Student: The target is the flagellar assembly factor FliW from an Armatimonadota bacterium.

Its sequence is: MRVETTRFGPLEIEEATVLYLDRGLLGFGQYHRYVLLQSDENSPFRWLQCLDEPSLAFVVADPLQWFPDYTVHLSDADAAELELTGPDDAGICVVVTLPSRLEEMTANLLGPIIINVRTRRAAQVVLDDPRYHTRHPLVSGAPQRVPSAA

The starting minibinder is: MIEITAEAYRNRWRRMRSVELDLEKMSDEQFETFYDIMAMLKEAGFPGMAPYFDKIRAERERRRR

What is the site like?

Tutor: It is a broad surface of strands, loops and short helices. FliW offers backbone hydrogen bonds around Leu36 and Val72, nonpolar side chains such as Phe8, Phe45, Trp47 and Ile92, and several aspartates. All structures and effects here come from computation, with no experimental measurement. Each variant is compared with the template, meaning the best design so far.

Student: What does S18G/V19I do to the starting binder?

Tutor: Predicted affinity is about the same, so the template stays. In this binder loop, glycine gives up Ser18's hydrogen bond to target Arg46. Ile19 loses valine's contacts with target Ile13 and Val35 but keeps the backbone hydrogen bonds to Leu36 and Gln38, which may be enough to hold the loop.

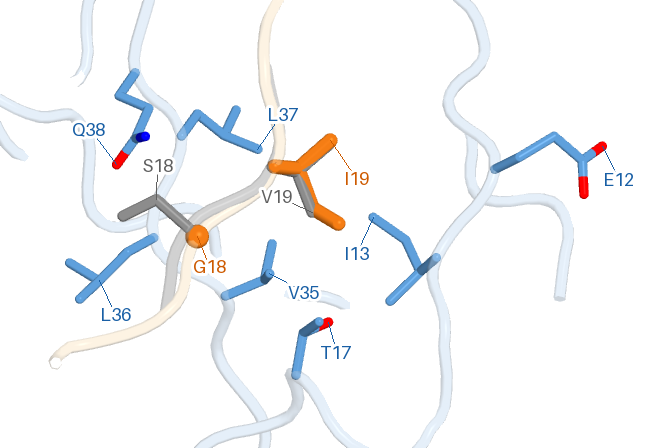
S18G/V19I near target Thr17, Leu36 and Gln38, with old side chains gray, new ones orange and target residues blue. Each close-up shows one of several predicted models, with close polar atoms joined by dashes; the text follows the consensus of the predictions, so the two can differ.

Student: What about S18V/F46M?

Tutor: Predicted binding is stronger, and this becomes the template. Val18 trades serine's hydrogen bond for packing against target Arg46, while still meeting Leu36 and Gln38. In another binder loop, Met46 keeps phenylalanine's contact with target Gln65 but loses Pro44. Valine's added nonpolar surface may help, though neither substitution is isolated.

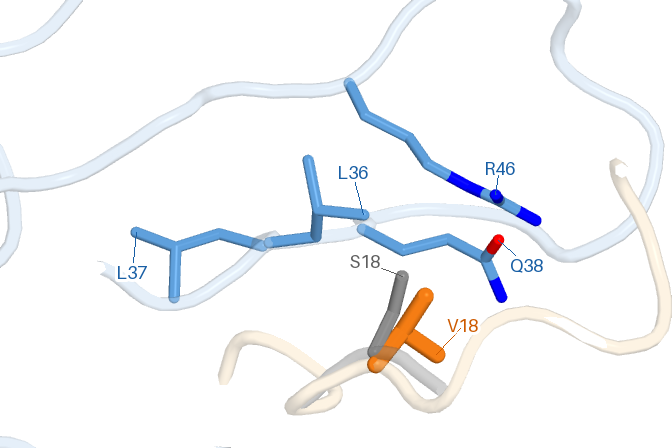
S18V beside target Leu36, Gln38 and Arg46.

Student: And Y9N/Y52E?

Tutor: Predicted affinity increases, and both substitutions are carried forward. In the binder's first helix, Tyr9 lies against target Leu64 and Ile92; Asn9 hydrogen-bonds to Asp62 and the Ile92 backbone. In the third helix, Tyr52 rests along the target loop from Asp40 to Pro44, whereas Glu52 hydrogen-bonds to its Ser39 and Ser43. Either set of polar contacts could contribute.

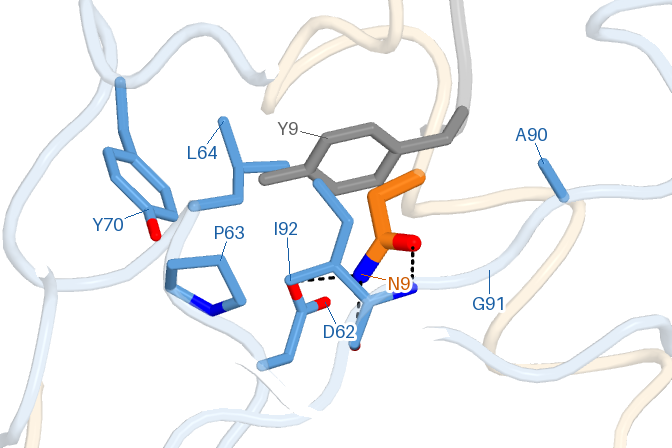
Y9N among target Asp62, Leu64 and Ile92.

Student: How does I2V/F34H fare?

Tutor: Predicted binding is weaker. On the binder's strand, Val2 keeps its backbone pairing with target Leu74 but no longer reaches Ala79, Leu84, Gly86 or Pro87. In the second helix, Phe34 sits against target Phe8 and Trp47, which the more polar histidine hardly reaches. Both substitutions remove nonpolar contact, so either could be responsible.

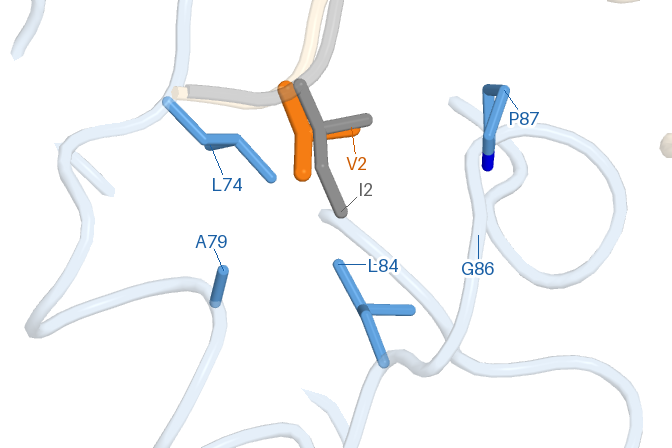
I2V with target Leu74, Ala79, Leu84 and Pro87.

Student: What happens with I4V/L41W?

Tutor: Predicted affinity decreases. On the binder's strand, Val4 loses isoleucine's packing with target Val72 and Ile114. In the second helix, Trp41 retains leucine's target partners Phe45, Val59 and Met105 and adds Trp47 and Leu98. The large ring may fit poorly despite its reach, or the shorter valine may cost more than the ring gains.

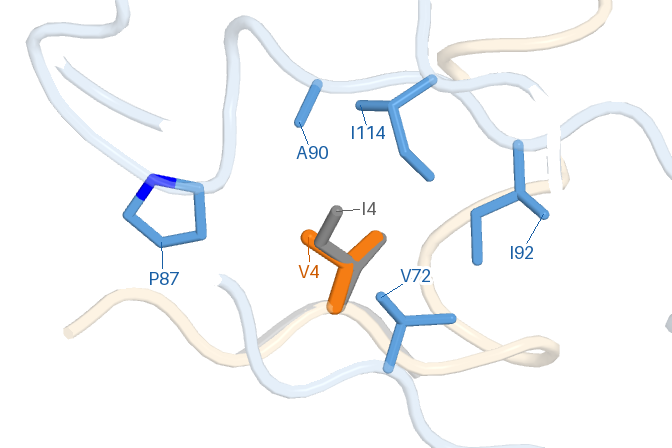
I4V facing target Val72, Ile92 and Ile114.

Student: What is the result of R15L/F34L?

Tutor: Predicted binding is much weaker. Arg15, in the binder's first helix, forms a salt bridge with target Asp89 and a hydrogen bond to the Asp88 backbone, and leucine's side chain can make neither. Binder Leu34 keeps target Trp47 but loses Phe8. The drop may reflect losing a charge pair and an aromatic contact together.

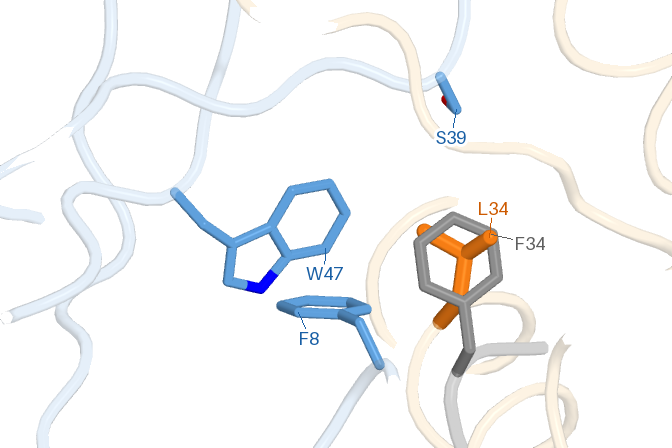
F34L near target Phe8 and Trp47.

Student: And I4L/I37V?

Tutor: Predicted affinity is essentially unchanged, and neither substitution is kept. Binder Leu4 retains isoleucine's contacts and adds target Leu74 and Pro87. Val37, in the second helix, stays against target Trp47 and adds Leu98. These conservative nonpolar swaps seem tolerated, but the added contacts bring no evident gain.

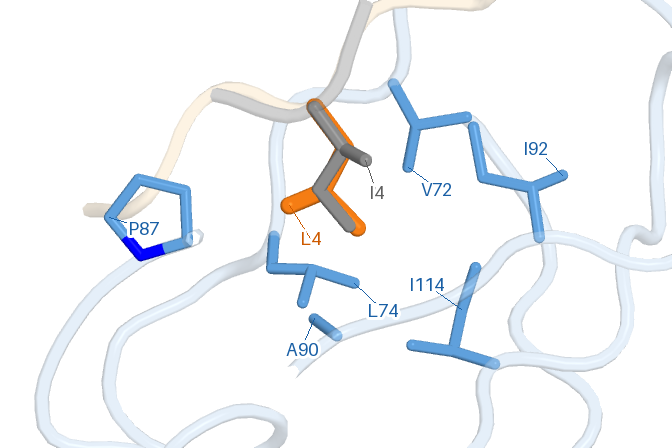
I4L among target Val72, Leu74, Pro87 and Ile92.

Student: What does A44W/E52Y do?

Tutor: It makes predicted binding weaker. Trp44, in the binder's second helix, keeps alanine's backbone hydrogen bond to target Trp66 and gains contact with Met105, Leu138, Val139 and Ser140. Restoring binder Tyr52, however, removes the hydrogen bonds to target Ser39 and Ser43. That fits a useful role for Glu52, although the tryptophan could carry its own cost.

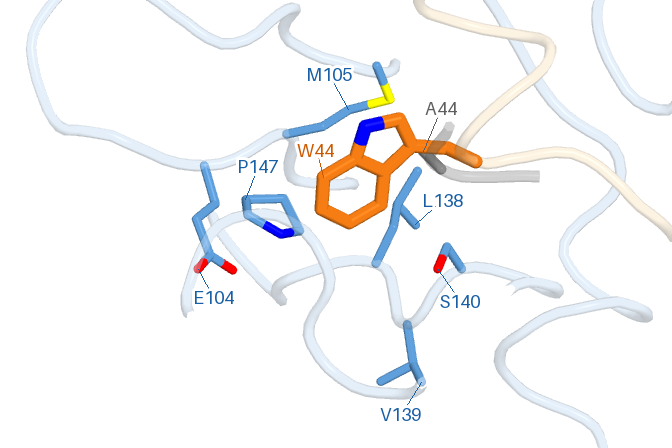
A44W beside target Met105, Leu138, Val139 and Ser140.

Student: How about N9I/R17A?

Tutor: Predicted affinity holds roughly level, so the template stays. Binder Ile9 replaces asparagine's hydrogen bonds with nonpolar contact across target Pro63, Leu64, Tyr70 and Ile92. In the binder loop, Ala17 keeps arginine's contact with target Thr17 but loses Ala16. Position 9 appears able to use either polar or nonpolar chemistry.

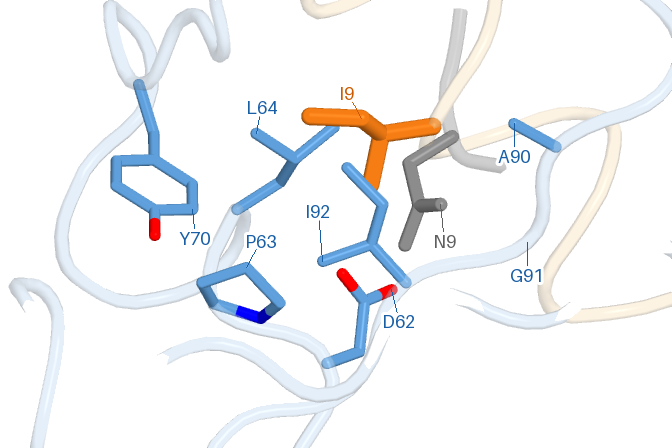
N9I with target Asp62, Pro63, Leu64, Tyr70 and Ile92.

Student: What follows from V18L/V19W?

Tutor: Predicted affinity decreases sharply. Binder Leu18 meets the same target residues as valine, while Trp19 exchanges target Thr17 for Glu12 and keeps its backbone pairing. Elsewhere, binder Trp13 loses its hold on target Ser43, Pro44 and Phe45. The extra bulk in the loop may displace the neighbouring helix.

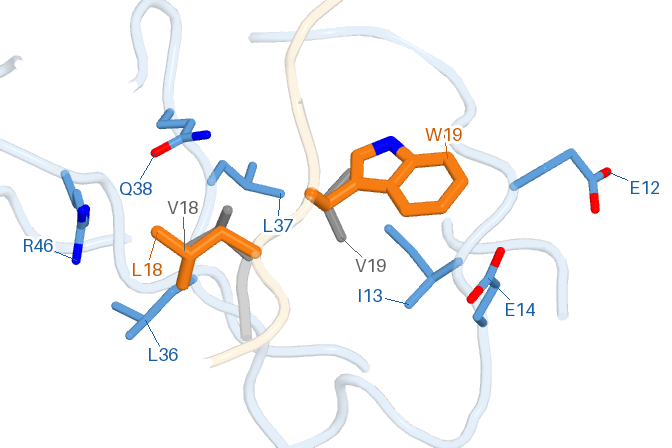
V18L/V19W near target Glu12, Ile13, Leu37 and Arg46.

Student: And I2V/E3D?

Tutor: There is little change in predicted binding, and the template stands. Binder Val2 again reaches less than isoleucine, though it touches target Leu74 and Pro87. Binder Asp3 loses glutamate's contact with target Thr71 but hydrogen-bonds to His73. This points toward histidine as the liability in I2V/F34H, unless Asp3 is compensating here.

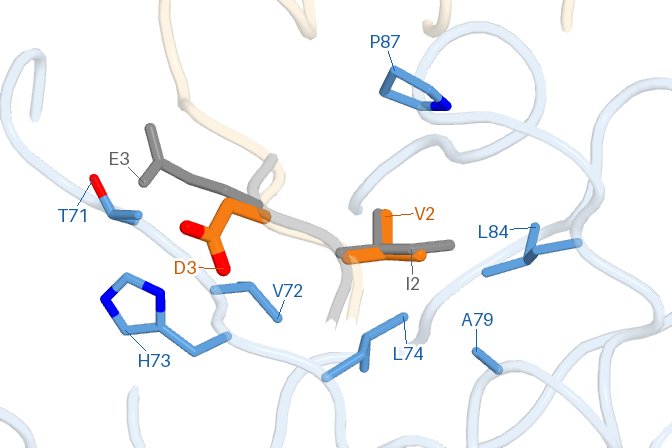
I2V/E3D along target Thr71, His73, Leu74 and Pro87.

Student: How does F34I/E52K compare?

Tutor: Predicted binding is far weaker. Binder Ile34 keeps target Phe8 but loses Trp47. Lys52 gives up the hydrogen bonds to target Ser39 and Ser43; it forms a salt bridge with Asp40, but binder Lys55 loses its own bridge to that residue. The new charge pair may therefore merely replace an old one, leaving both losses uncompensated.

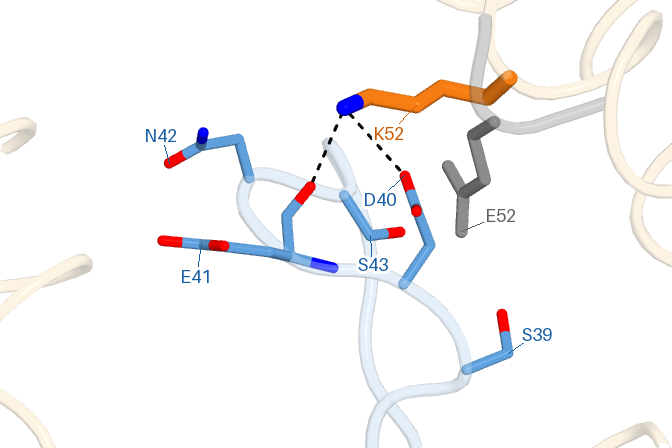
E52K beside target Ser39, Asp40 and Ser43.

Student: What about R17G/V19I?

Tutor: Predicted affinity decreases. Binder Arg17 lies against target Ala16 and Thr17, whereas glycine only grazes the surface. Ile19 preserves valine's contacts. Since Ile19 and Ala17 each appear in a neutral variant, glycine's flexibility or lack of a side chain is a plausible cause.

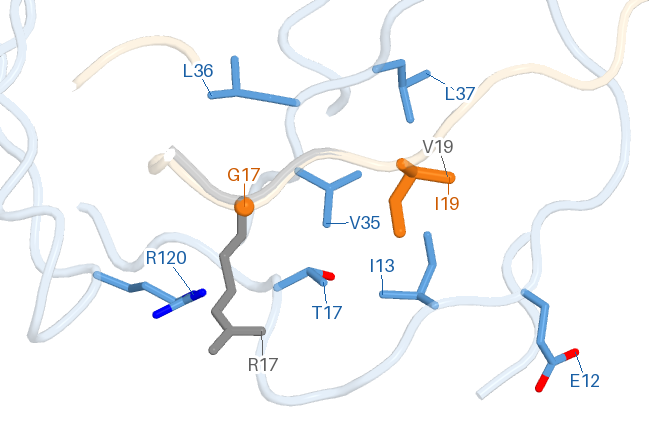
R17G/V19I near target Ile13, Thr17 and Leu37.

Student: What happens with T5S/E7R?

Tutor: Predicted binding is stronger, making this the template. Position 5 on the binder's strand makes little contact with either side chain. In the following loop, Glu7 only brushes target Leu64, while Arg7 lies against Pro68 and forms a salt bridge with Asp69. That charge match is the likelier explanation, though the substitutions come together.

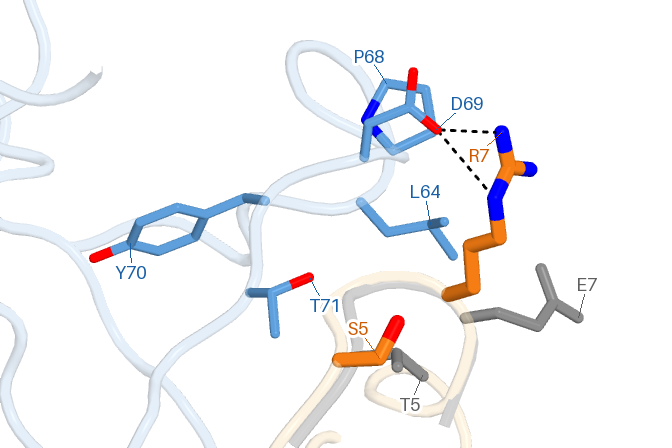
T5S/E7R with target Pro68, Asp69 and Tyr70.

Student: And R7L/R10I?

Tutor: Predicted affinity stays about level, and the pair is not adopted. Binder Leu7 and Ile10 keep their contacts with target Pro68 and Leu64, respectively, but lose the salt bridges to Asp69 and Asp62. The contacts don't explain why that costs so little. It weakens the charge explanation for Arg7, suggesting that covering target Pro68 may matter too.

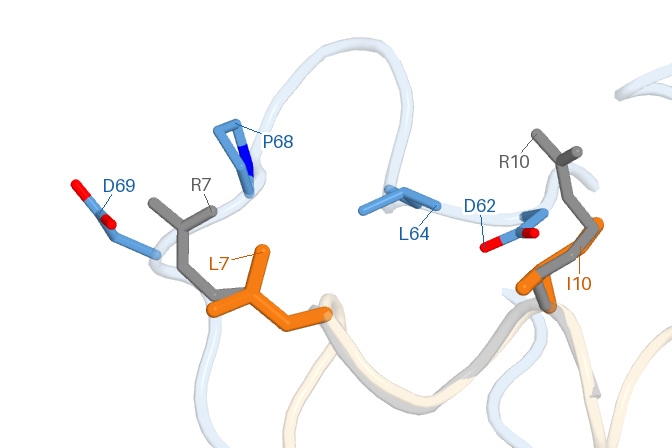
R7L/R10I among target Asp62, Leu64, Pro68 and Asp69.

Student: What does E3Q/L41M give?

Tutor: Weaker predicted binding. Binder Gln3 still touches target Thr71 and His73, but lacks the hydrogen bond to His73 that Glu3 makes in this template. Binder Met41 keeps target Phe45 and Val59 while losing Leu98 and Met105. Branched leucine may fill that patch better, though the lost hydrogen bond could also count.

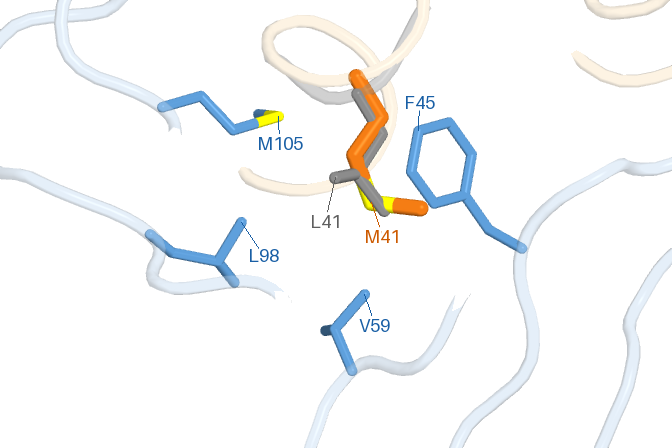
L41M facing target Phe45, Val59, Leu98 and Met105.

Student: How does I4V/V19L do?

Tutor: Predicted binding is comparable, so the template remains. Binder Val4 loses packing with target Val72, Leu74 and Ile114, and Leu19 exchanges target Ile13 and Thr17 for Leu11. Both keep their backbone hydrogen bonds. Valine's tolerance here suggests that tryptophan is the larger problem in I4V/L41W.

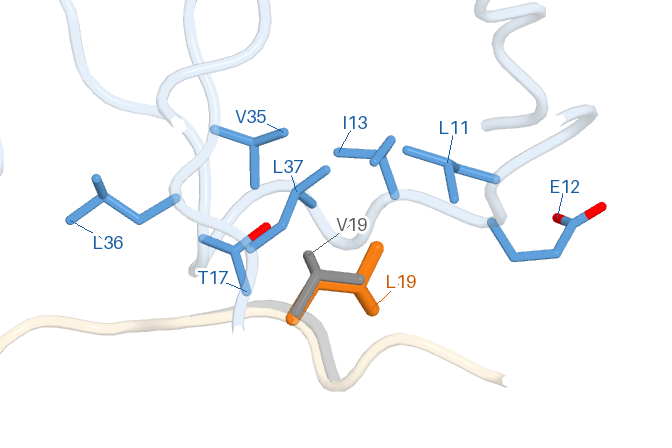
V19L near target Leu11, Ile13, Thr17 and Leu37.

Student: And R12K/W13F?

Tutor: Predicted affinity hardly moves, and the template is retained. In the binder's first helix, Lys12 loses arginine's salt bridge with target Asp88 but still hydrogen-bonds to nearby backbone. Phe13 loses tryptophan's hydrogen bond to target Ser43 and its contact with Phe45, while keeping Pro44, Arg46, Ala61, Asp62 and Cys93. Similar chemistry apparently preserves enough of the fit.

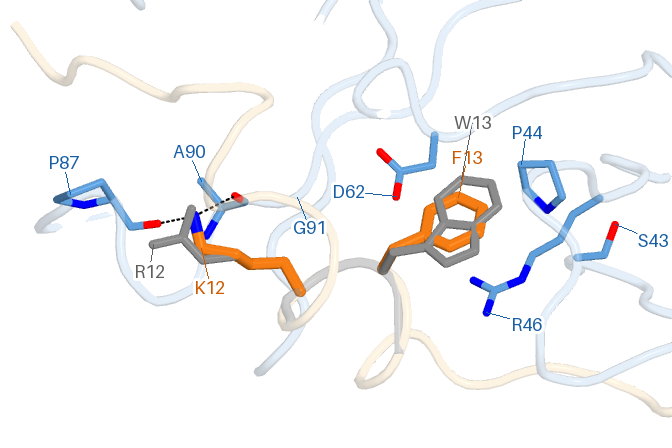
R12K/W13F beside target Ser43, Pro44, Arg46, Pro87 and Ala90.

Student: Which design comes out best overall?

Tutor: The one carrying T5S/E7R/Y9N/S18V/F46M/Y52E. Its predicted binding is much stronger than the starting design's, and its interface is modelled with confidence.

Its sequence is: MIEISARANRNRWRRMRVVELDLEKMSDEQFETFYDIMAMLKEAGMPGMAPEFDKIRAERERRRR

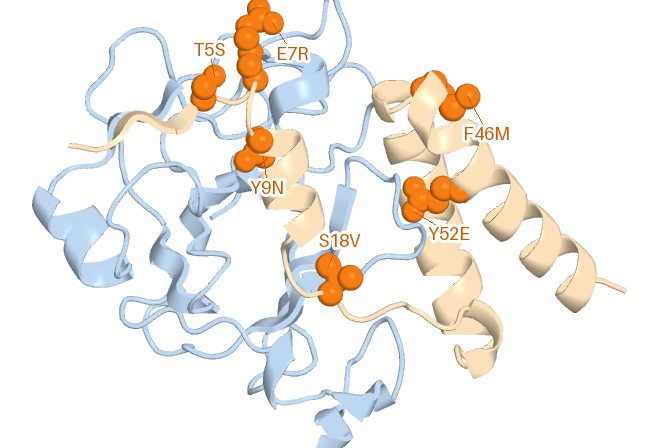
The final complex, with FliW pale blue, the binder pale orange and side chains that differ from the start as orange spheres.

Student: So what does this target want from a binder?

Tutor: The predictions favor backbone pairing in two places: binder positions 2 and 4 with target Leu74 and Val72, and binder positions 19 and 21 with target Leu36 and Gln38. Moderately sized aliphatic side chains suit these positions, as valine does at 18. In the second helix, they favor Phe34 against target Phe8 and Trp47, and Leu41 against target Phe45, Val59, Leu98 and Met105. Every variant replacing either has weaker predicted binding, though always alongside another substitution.

They also favor binder Arg15 beside target Asp89, and Glu52 accepting hydrogen bonds from target Ser39 and Ser43. Other binder positions seem to allow a choice: arginine or leucine at 7, asparagine or isoleucine at 9, arginine or lysine at 12, and tryptophan or phenylalanine at 13.

With the same caution about paired substitutions, the predictions argue against enlarging binder positions 18 and 19 together, glycine at 17, leucine at 15, and lysine or tyrosine at 52. Reaching more of FliW with a tryptophan at 41 or 44 is no guarantee of stronger predicted binding.